The target is a PadR family transcriptional regulator from Eubacteriales.

Target sequence: MATTNKTKYAILGVLSIKPCSGYDIKKFCDKSISYFWNENFGHIYPVLKQLEADKLIRPEDNTSESRRKIYHITEKGRQAFCEWLVQPIELQPNRSELLLKLSFGNYMPKERVFTMMNEVRERNQRNLELYMEMEKSFVMDEKAQKDPAFPYWLASLRYGIHSAKAAIKWSKETIQLLSDDPNKQ

Starting minibinder sequence: SNSFASRDFAARVGRRLIRIAQKHDGRVKTIKDAHDFFAAQGNPILTMPAALVEFLVSDEEIRRGEQ

Here is the predicted structure of the unmutated complex.
């Protein structure tokens, strides 16, 4: 029931980076923020209209050659976004098709569970390689290290590294657990 | 304002993202291509920075950031 609220703060977040059109906002949200919130930003235009009415954003004067409406975040909008950022993280159910299926794993042939675990392991091994290569090259970049954003980007990347390692370890342990089970059918 | 990320930082991130994606798919040449590669992996950790770089800087700026 927080879909409109998430869309509001996604819009404010994008506009805090730079002014852009509703099209640009939707494109960015669909390509990025939706992966973290697991959310569809299908109806941003009513939310843009409300944000404008609330004076959290404002339109830029159109040029004669452009029909796209460019929005700017206002100081009031920036304050609302920053106030939201510092609020405690709202707990949400962790939804996992993987864990749901595994919870009923005794209804599956063990071979299918092994296939599932190997897919988890292989995907996470590939991702781990990408993350570690990125980390290695980037921590050696002294100019990048001076940017205020660097530690937050690095922390997010390291979350990916730790998560991938954990998933690999867990998938191997699960295969071993089920291989040691006397019900090997 | 002045705290999110500089254009130089974004360009440096973008160049590395492109290089990494290219090693796995030689058709990757632009930051958009890198984004699409990471997104196809279901990889939010690299997809988000790729989208952010695309939003902040052009591919030409990414190339010049090496210099």
């Amino acid at each position: 029931m927080a879909t409109t609220n998430k869309t509001k703060y996604a819009i404010l977040g994008v506009l805090s980076i730079k002014p852009c059109s509703g099209y640009d906002i939707k494109k960015f949200c669909d390509k990025s923020i939706s992966y973290f919130w697991n959310e569809n930003f299908g109806h941003i235009y009513p939310v843009l209209k409300q944000l404008e009415a609330d004076k959290l954003i404002r339109p830029e004067d159109n040029t004669s050659e452009s029909r796209r409406k460019i929005y700017h975040i206002t100081e009031k909008g920036r304050q609302a976004f920053c106030e939201w950022l510092v609020q405690p993280i709202e707990l949400q159910p962790n939804r996992s098709e993987l864990l749901l299926k595994l919870s009923f794993g005794n209804y599956m042939p063990k071979e299918r569970v092994f296939t599932m675990m190997n897919e988890v392991r292989e995907r996470n091994q590939r991702n781990l390689e990408l993350y570690m290569e990125m980390e290695k090259s980037f921590v050696m970049d002294e100019k990048a290290q001076k940017d205020p954003a660097f530690p937050y980007w690095l922390a997010s990347l390291r979350y990916g590294i730790h998560s991938a390692k954990a998933a690999i370890k867990w998938s191997k342990e699960t295969i071993q657990l089920l291989s040691d089970d006397p019900n090997k059918q | 304002s002045n705290s999110f990320a500089s254009r130089d930082f974004a360009a440096r991130v973008g160049r590395r993202l492109i290089r990494i994606a290219q090693k796995h798919d030689g058709r990757v040449k632009t930051i958009k291509d890198a984004h699409d590669f990471f997104a196809a992996q279901g990889n939010p950790i690299l997809t988000m920075p790729a989208a952010l770089v695309e939003f902040l800087v052009s591919d030409e700026e990414i190339r010049r950031g090496e210099q």

All structures and binding effects described here are computed; none is measured.

The first variant puts phenylalanine in place of the binder's Leu46 and tyrosine in place of Phe55. Its predicted binding strength seems level with that of the starting design, which remains the running best. Phe46 keeps the target's Leu130 and Tyr131 and also reaches Met134 and Leu157, while Tyr55 adds hydrogen bonds to the target backbone. Losses elsewhere, including the hydrogen bond from binder Asn43 to target Asn127, may offset these gains.

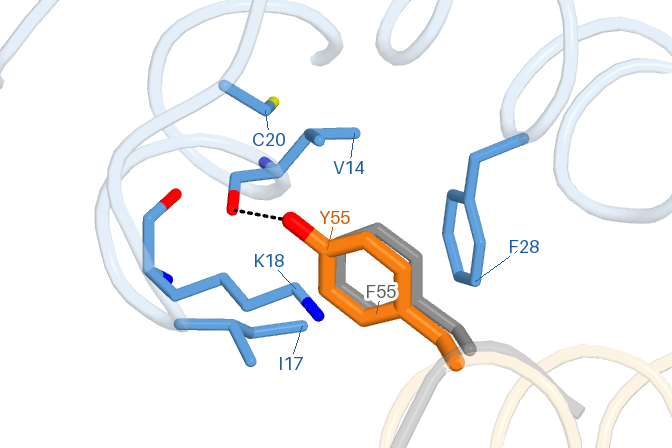
Tyrosine (orange) in place of Phe55 (gray), with target residues including Val14, Lys18 and Phe28 in blue. The close-ups each come from a single predicted structure, whose polar contacts are dashed; the text follows the consensus of the predictions, so the two can differ.

Valine in place of Ile45, in the binder's third helix, has no clear predicted effect. Although a carbon smaller, valine touches the same target residues, Tyr131, Leu157 and Gly160, which may be why little changes. Ile45 stays.

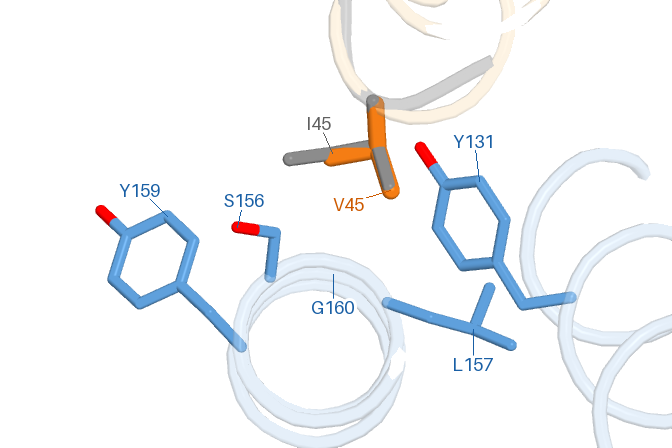
Valine in place of Ile45, near target Tyr131, Leu157 and Gly160.

With only tyrosine in place of Phe55, the modelled binding is about as strong as in the running best. Either ring lies against the target's Val14, Ile17, Lys18, Cys20 and Phe28, and tyrosine adds hydrogen bonds to the backbone of Val14 and Lys18. A hydroxyl must shed water to make such bonds, so the trade may be even. Phe55 is retained.

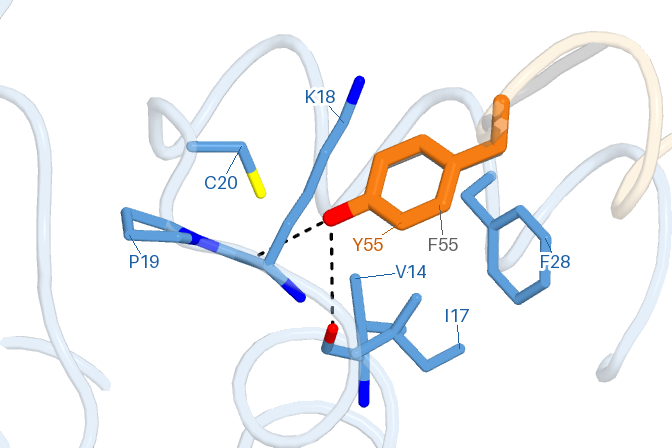
Tyrosine in place of Phe55, among target Val14, Ile17, Lys18, Cys20 and Phe28.

The next variant has arginine in place of His24 and tryptophan in place of Phe37, and its predicted affinity is higher than that of the running best. In the first helix, Arg24 preserves histidine's contact with target Leu130 and adds a salt bridge to Glu133. In the second, Trp37 rests against the same leucine, which phenylalanine only grazed. Charge pairing, better hydrophobic cover or both could be responsible, and the replacements are carried forward together.

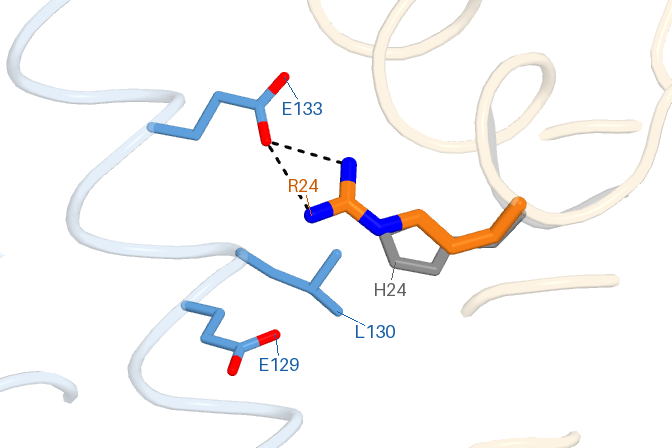
Arginine in place of His24, beside target Glu129, Leu130 and Glu133.

Methionine in place of Arg16, in the first helix, is predicted to be favorable and joins the running best. Arginine's salt bridge to target Asp141 and hydrogen bond to the Ser137 backbone disappear, but methionine still touches both residues, along with Met134 and Phe138. This partly hydrophobic patch may prefer an uncharged side chain. New contacts elsewhere, such as a hydrogen bond from binder Arg19 to target Ser137, could also contribute.

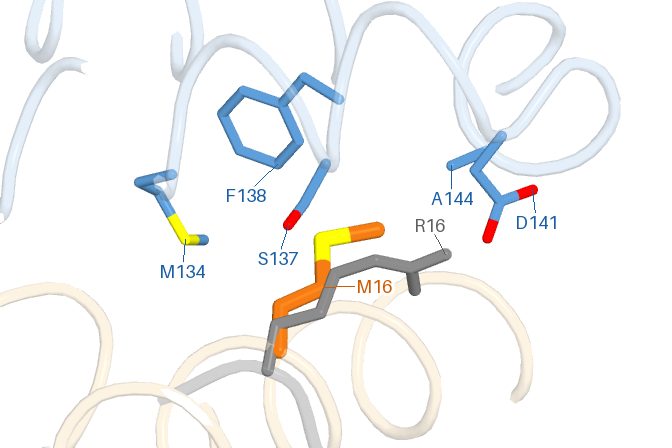
Methionine in place of Arg16, with target Met134, Ser137, Phe138 and Asp141.

With glycine in place of Leu17 and isoleucine in place of Arg24, the computed binding is weaker than in the running best, and neither is kept. Gly17 scarcely reaches target Met134, where leucine rested, while Ile24 loses the salt bridge to target Glu133 and most of the contact with Leu130. Glycine also tends to destabilize helices, but this variant cannot separate the possible causes.

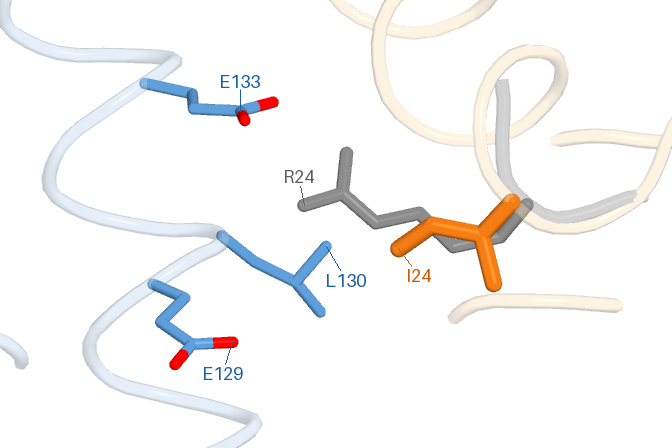
Isoleucine in place of Arg24, near target Glu129, Leu130 and Glu133.

For phenylalanine in place of Thr47, predicted binding strength is far lower than for the running best. This third-helix position leaves the target's Tyr35 for Lys31, and contacts shift elsewhere, with binder Asn43 losing its hydrogen bond to target Asn127. The bulky ring may disturb how the helix sits. Thr47 stays.

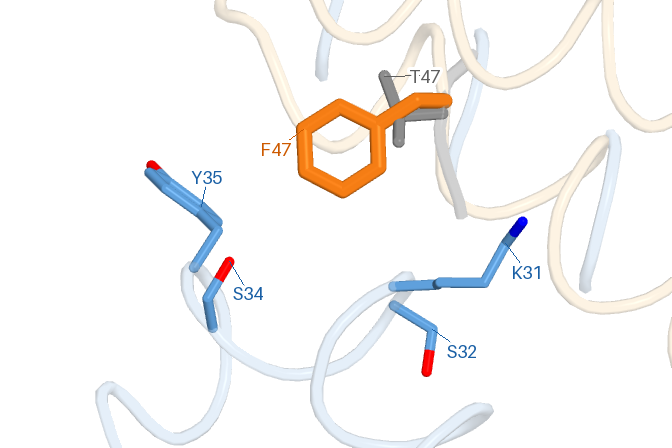
Phenylalanine in place of Thr47, beside target Lys31, Ser32, Ser34 and Tyr35.

Histidine in place of Arg19, together with proline in place of Lys23, has essentially no predicted effect and is not adopted. The first helix gives up a hydrogen bond to target Ser137 and a salt bridge to Glu133, and neither new residue makes lasting contact with the target. Those polar links may be worth little, perhaps because water competes for them and binder Arg24 still pairs with the glutamate.

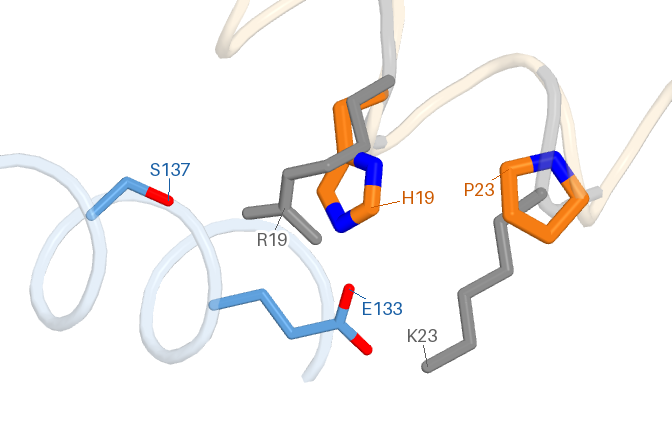
Histidine in place of Arg19 and proline in place of Lys23, with target Glu133 and Ser137.

With proline in place of Gly26, binding is expected to be about as strong as in the running best, which keeps its glycine. Neither residue holds a contact with the target from this loop, and a new salt bridge between binder Arg24 and target Glu129 brings no evident benefit.

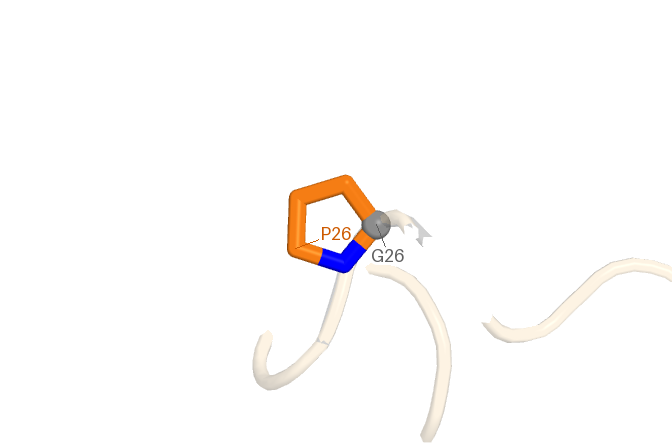
Proline in place of Gly26, with no target residue near enough to show.

For phenylalanine in place of Pro49, predicted affinity is higher, and the variant becomes the running best. From the third helix, proline touches only the target's Trp153, whereas phenylalanine also reaches Phe138, Ser156 and Leu157. The large ring probably fills this aromatic, hydrophobic patch more completely, even though binder Ile45 loses touch with target Leu157 and Gly160.

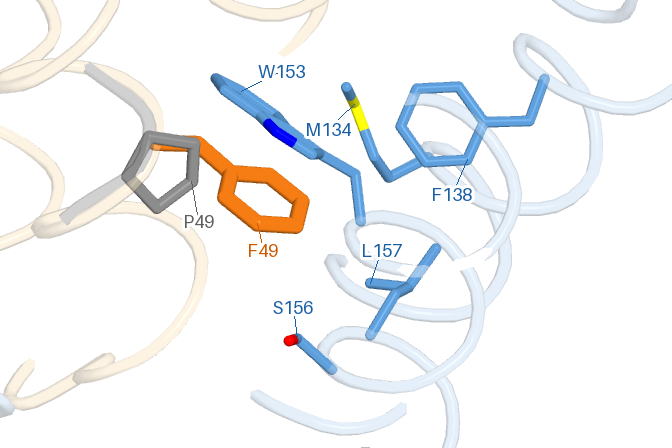
Phenylalanine in place of Pro49, among target Phe138, Trp153, Ser156 and Leu157.

Lysine in place of Asn43, combined with methionine in place of Pro44, is computed to be unfavorable and is dropped. In the loop before the third helix, asparagine hydrogen bonds to both Asn127 and Tyr131 of the target; lysine keeps only the bond to Asn127. Met44 settles against target Tyr35 and Phe36, where proline made little contact, but binder Gly42 and Ile45 lose their links to Asn127 and Tyr131, respectively. Disrupting this network plausibly outweighs the gain, though neither replacement is tested alone.

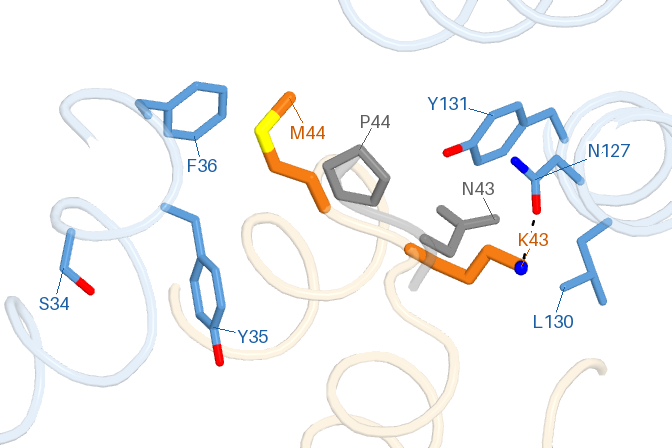
Lysine in place of Asn43 and methionine in place of Pro44, with target Tyr35, Phe36, Asn127 and Tyr131.

With leucine in place of Ala10, the modelled binding matches that of the running best. Leucine extends from the first helix to target Trp153, which alanine does not steadily touch, but binder Val53 loses its own contact with that ring. One contact seems simply to replace another, and Ala10 remains.

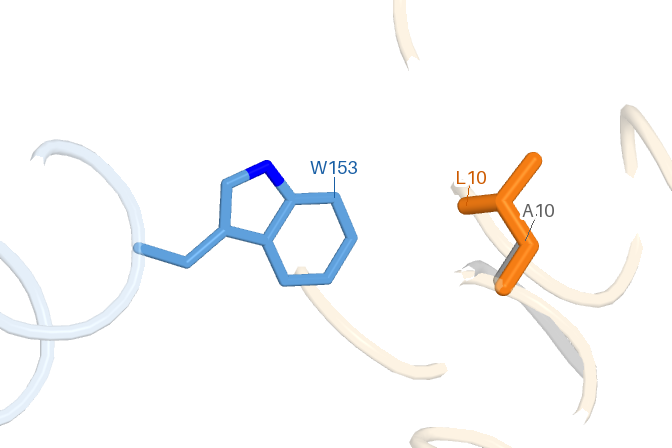
Leucine in place of Ala10, next to target Trp153.

Predicted binding strength for alanine in place of Leu17 seems level with the running best, which is unchanged. Alanine only brushes target Met134, so leucine's fuller contact appears dispensable. This suggests that the earlier setback with Gly17 and Ile24 stems from glycine's flexibility or the loss of Arg24, more than from the missing leucine contact.

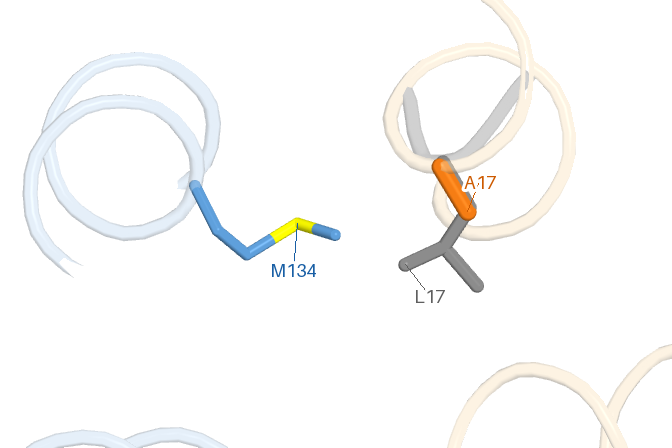
Alanine in place of Leu17, next to target Met134.

Arginine in place of Leu17 is predicted to be strongly unfavorable and is discarded. Arginine still lies against target Met134, but binder His35 loses its hydrogen bond to target Lys31, and binder Phe49 its contact with target Ser156. Since alanine is tolerated here, the likely problem is forcing a long, charged side chain into hydrophobic surroundings.

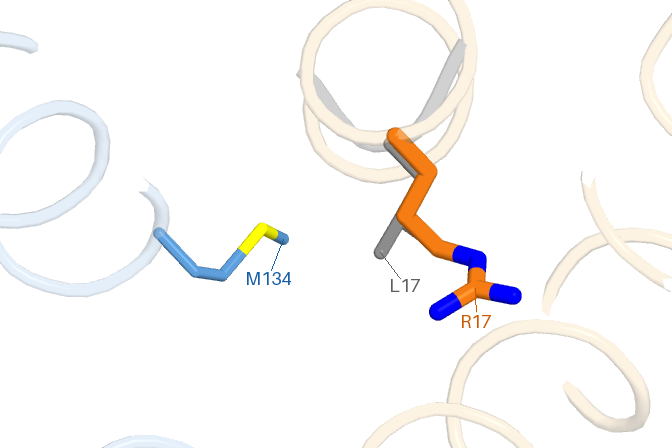
Arginine in place of Leu17, next to target Met134.

With tyrosine in place of His35, in the binder's second helix, the computed binding is about as strong as in the running best. Both rings lean on target Lys31 and hydrogen bond to its backbone, so they appear to do the same job. His35 is kept.

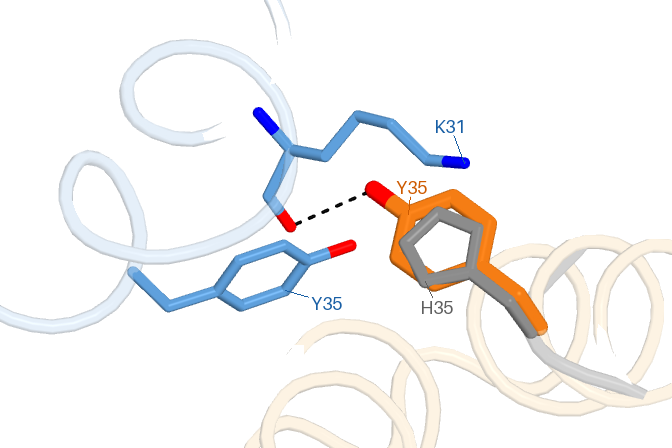
Tyrosine in place of binder His35, with the target's Lys31 and Tyr35.

For histidine in place of Phe9, predicted affinity is lower than for the running best. From the first helix, phenylalanine touches the target's Ala144, Asp147, Phe150 and Trp153, while histidine retains only Asp147 and Phe150. The smaller, more polar ring probably suits this largely hydrophobic site less well. Phe9 stays.

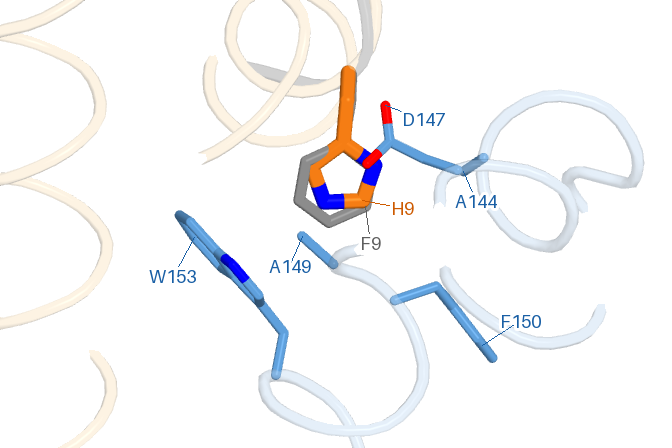
Histidine in place of Phe9, among target Ala144, Asp147, Phe150 and Trp153.

The best design overall has methionine in place of Arg16, arginine in place of His24, tryptophan in place of Phe37 and phenylalanine in place of Pro49. It is predicted to bind far better than the starting design, and its interface is modelled with confidence.

Final sequence: SNSFASRDFAARVGRMLIRIAQKRDGRVKTIKDAHDWFAAQGNPILTMFAALVEFLVSDEEIRRGEQ

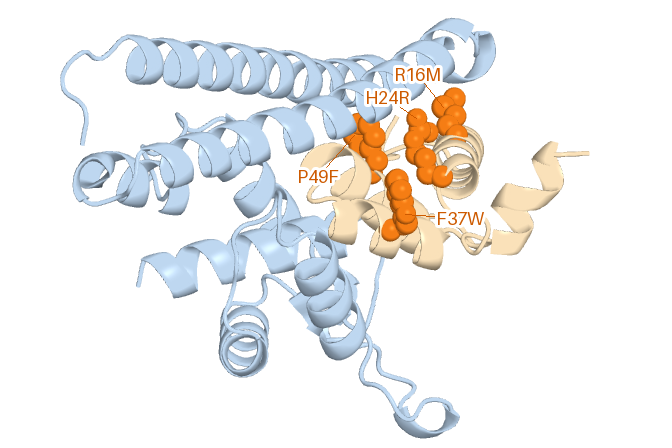
The final complex, with the target pale blue, the binder pale orange and the replaced side chains as orange spheres.

Against this target, the predictions favor hydrophobic cover of the surface formed by Met134, Phe138, Phe150, Trp153 and Leu157. The binder supplies it with phenylalanines at positions 9 and 49 and methionine at 16, while either leucine or alanine serves at 17. The predictions also favor binder Arg24 and Trp37 as a pair around target Leu130 and Glu133, and keeping binder Asn43 and Pro44, with the asparagine bonded to target Asn127 and Tyr131. Phenylalanine and tyrosine do about equally well at binder position 55, as do histidine and tyrosine at 35.

In the binder, the predictions argue most strongly against arginine at 17 and phenylalanine at 47. They also disfavor histidine at 9, glycine at 17 combined with isoleucine at 24, and lysine at 43 combined with methionine at 44. An added contact or hydrogen bond often leaves predicted binding unchanged, so each replacement is best judged alongside what the rest of the interface gives up.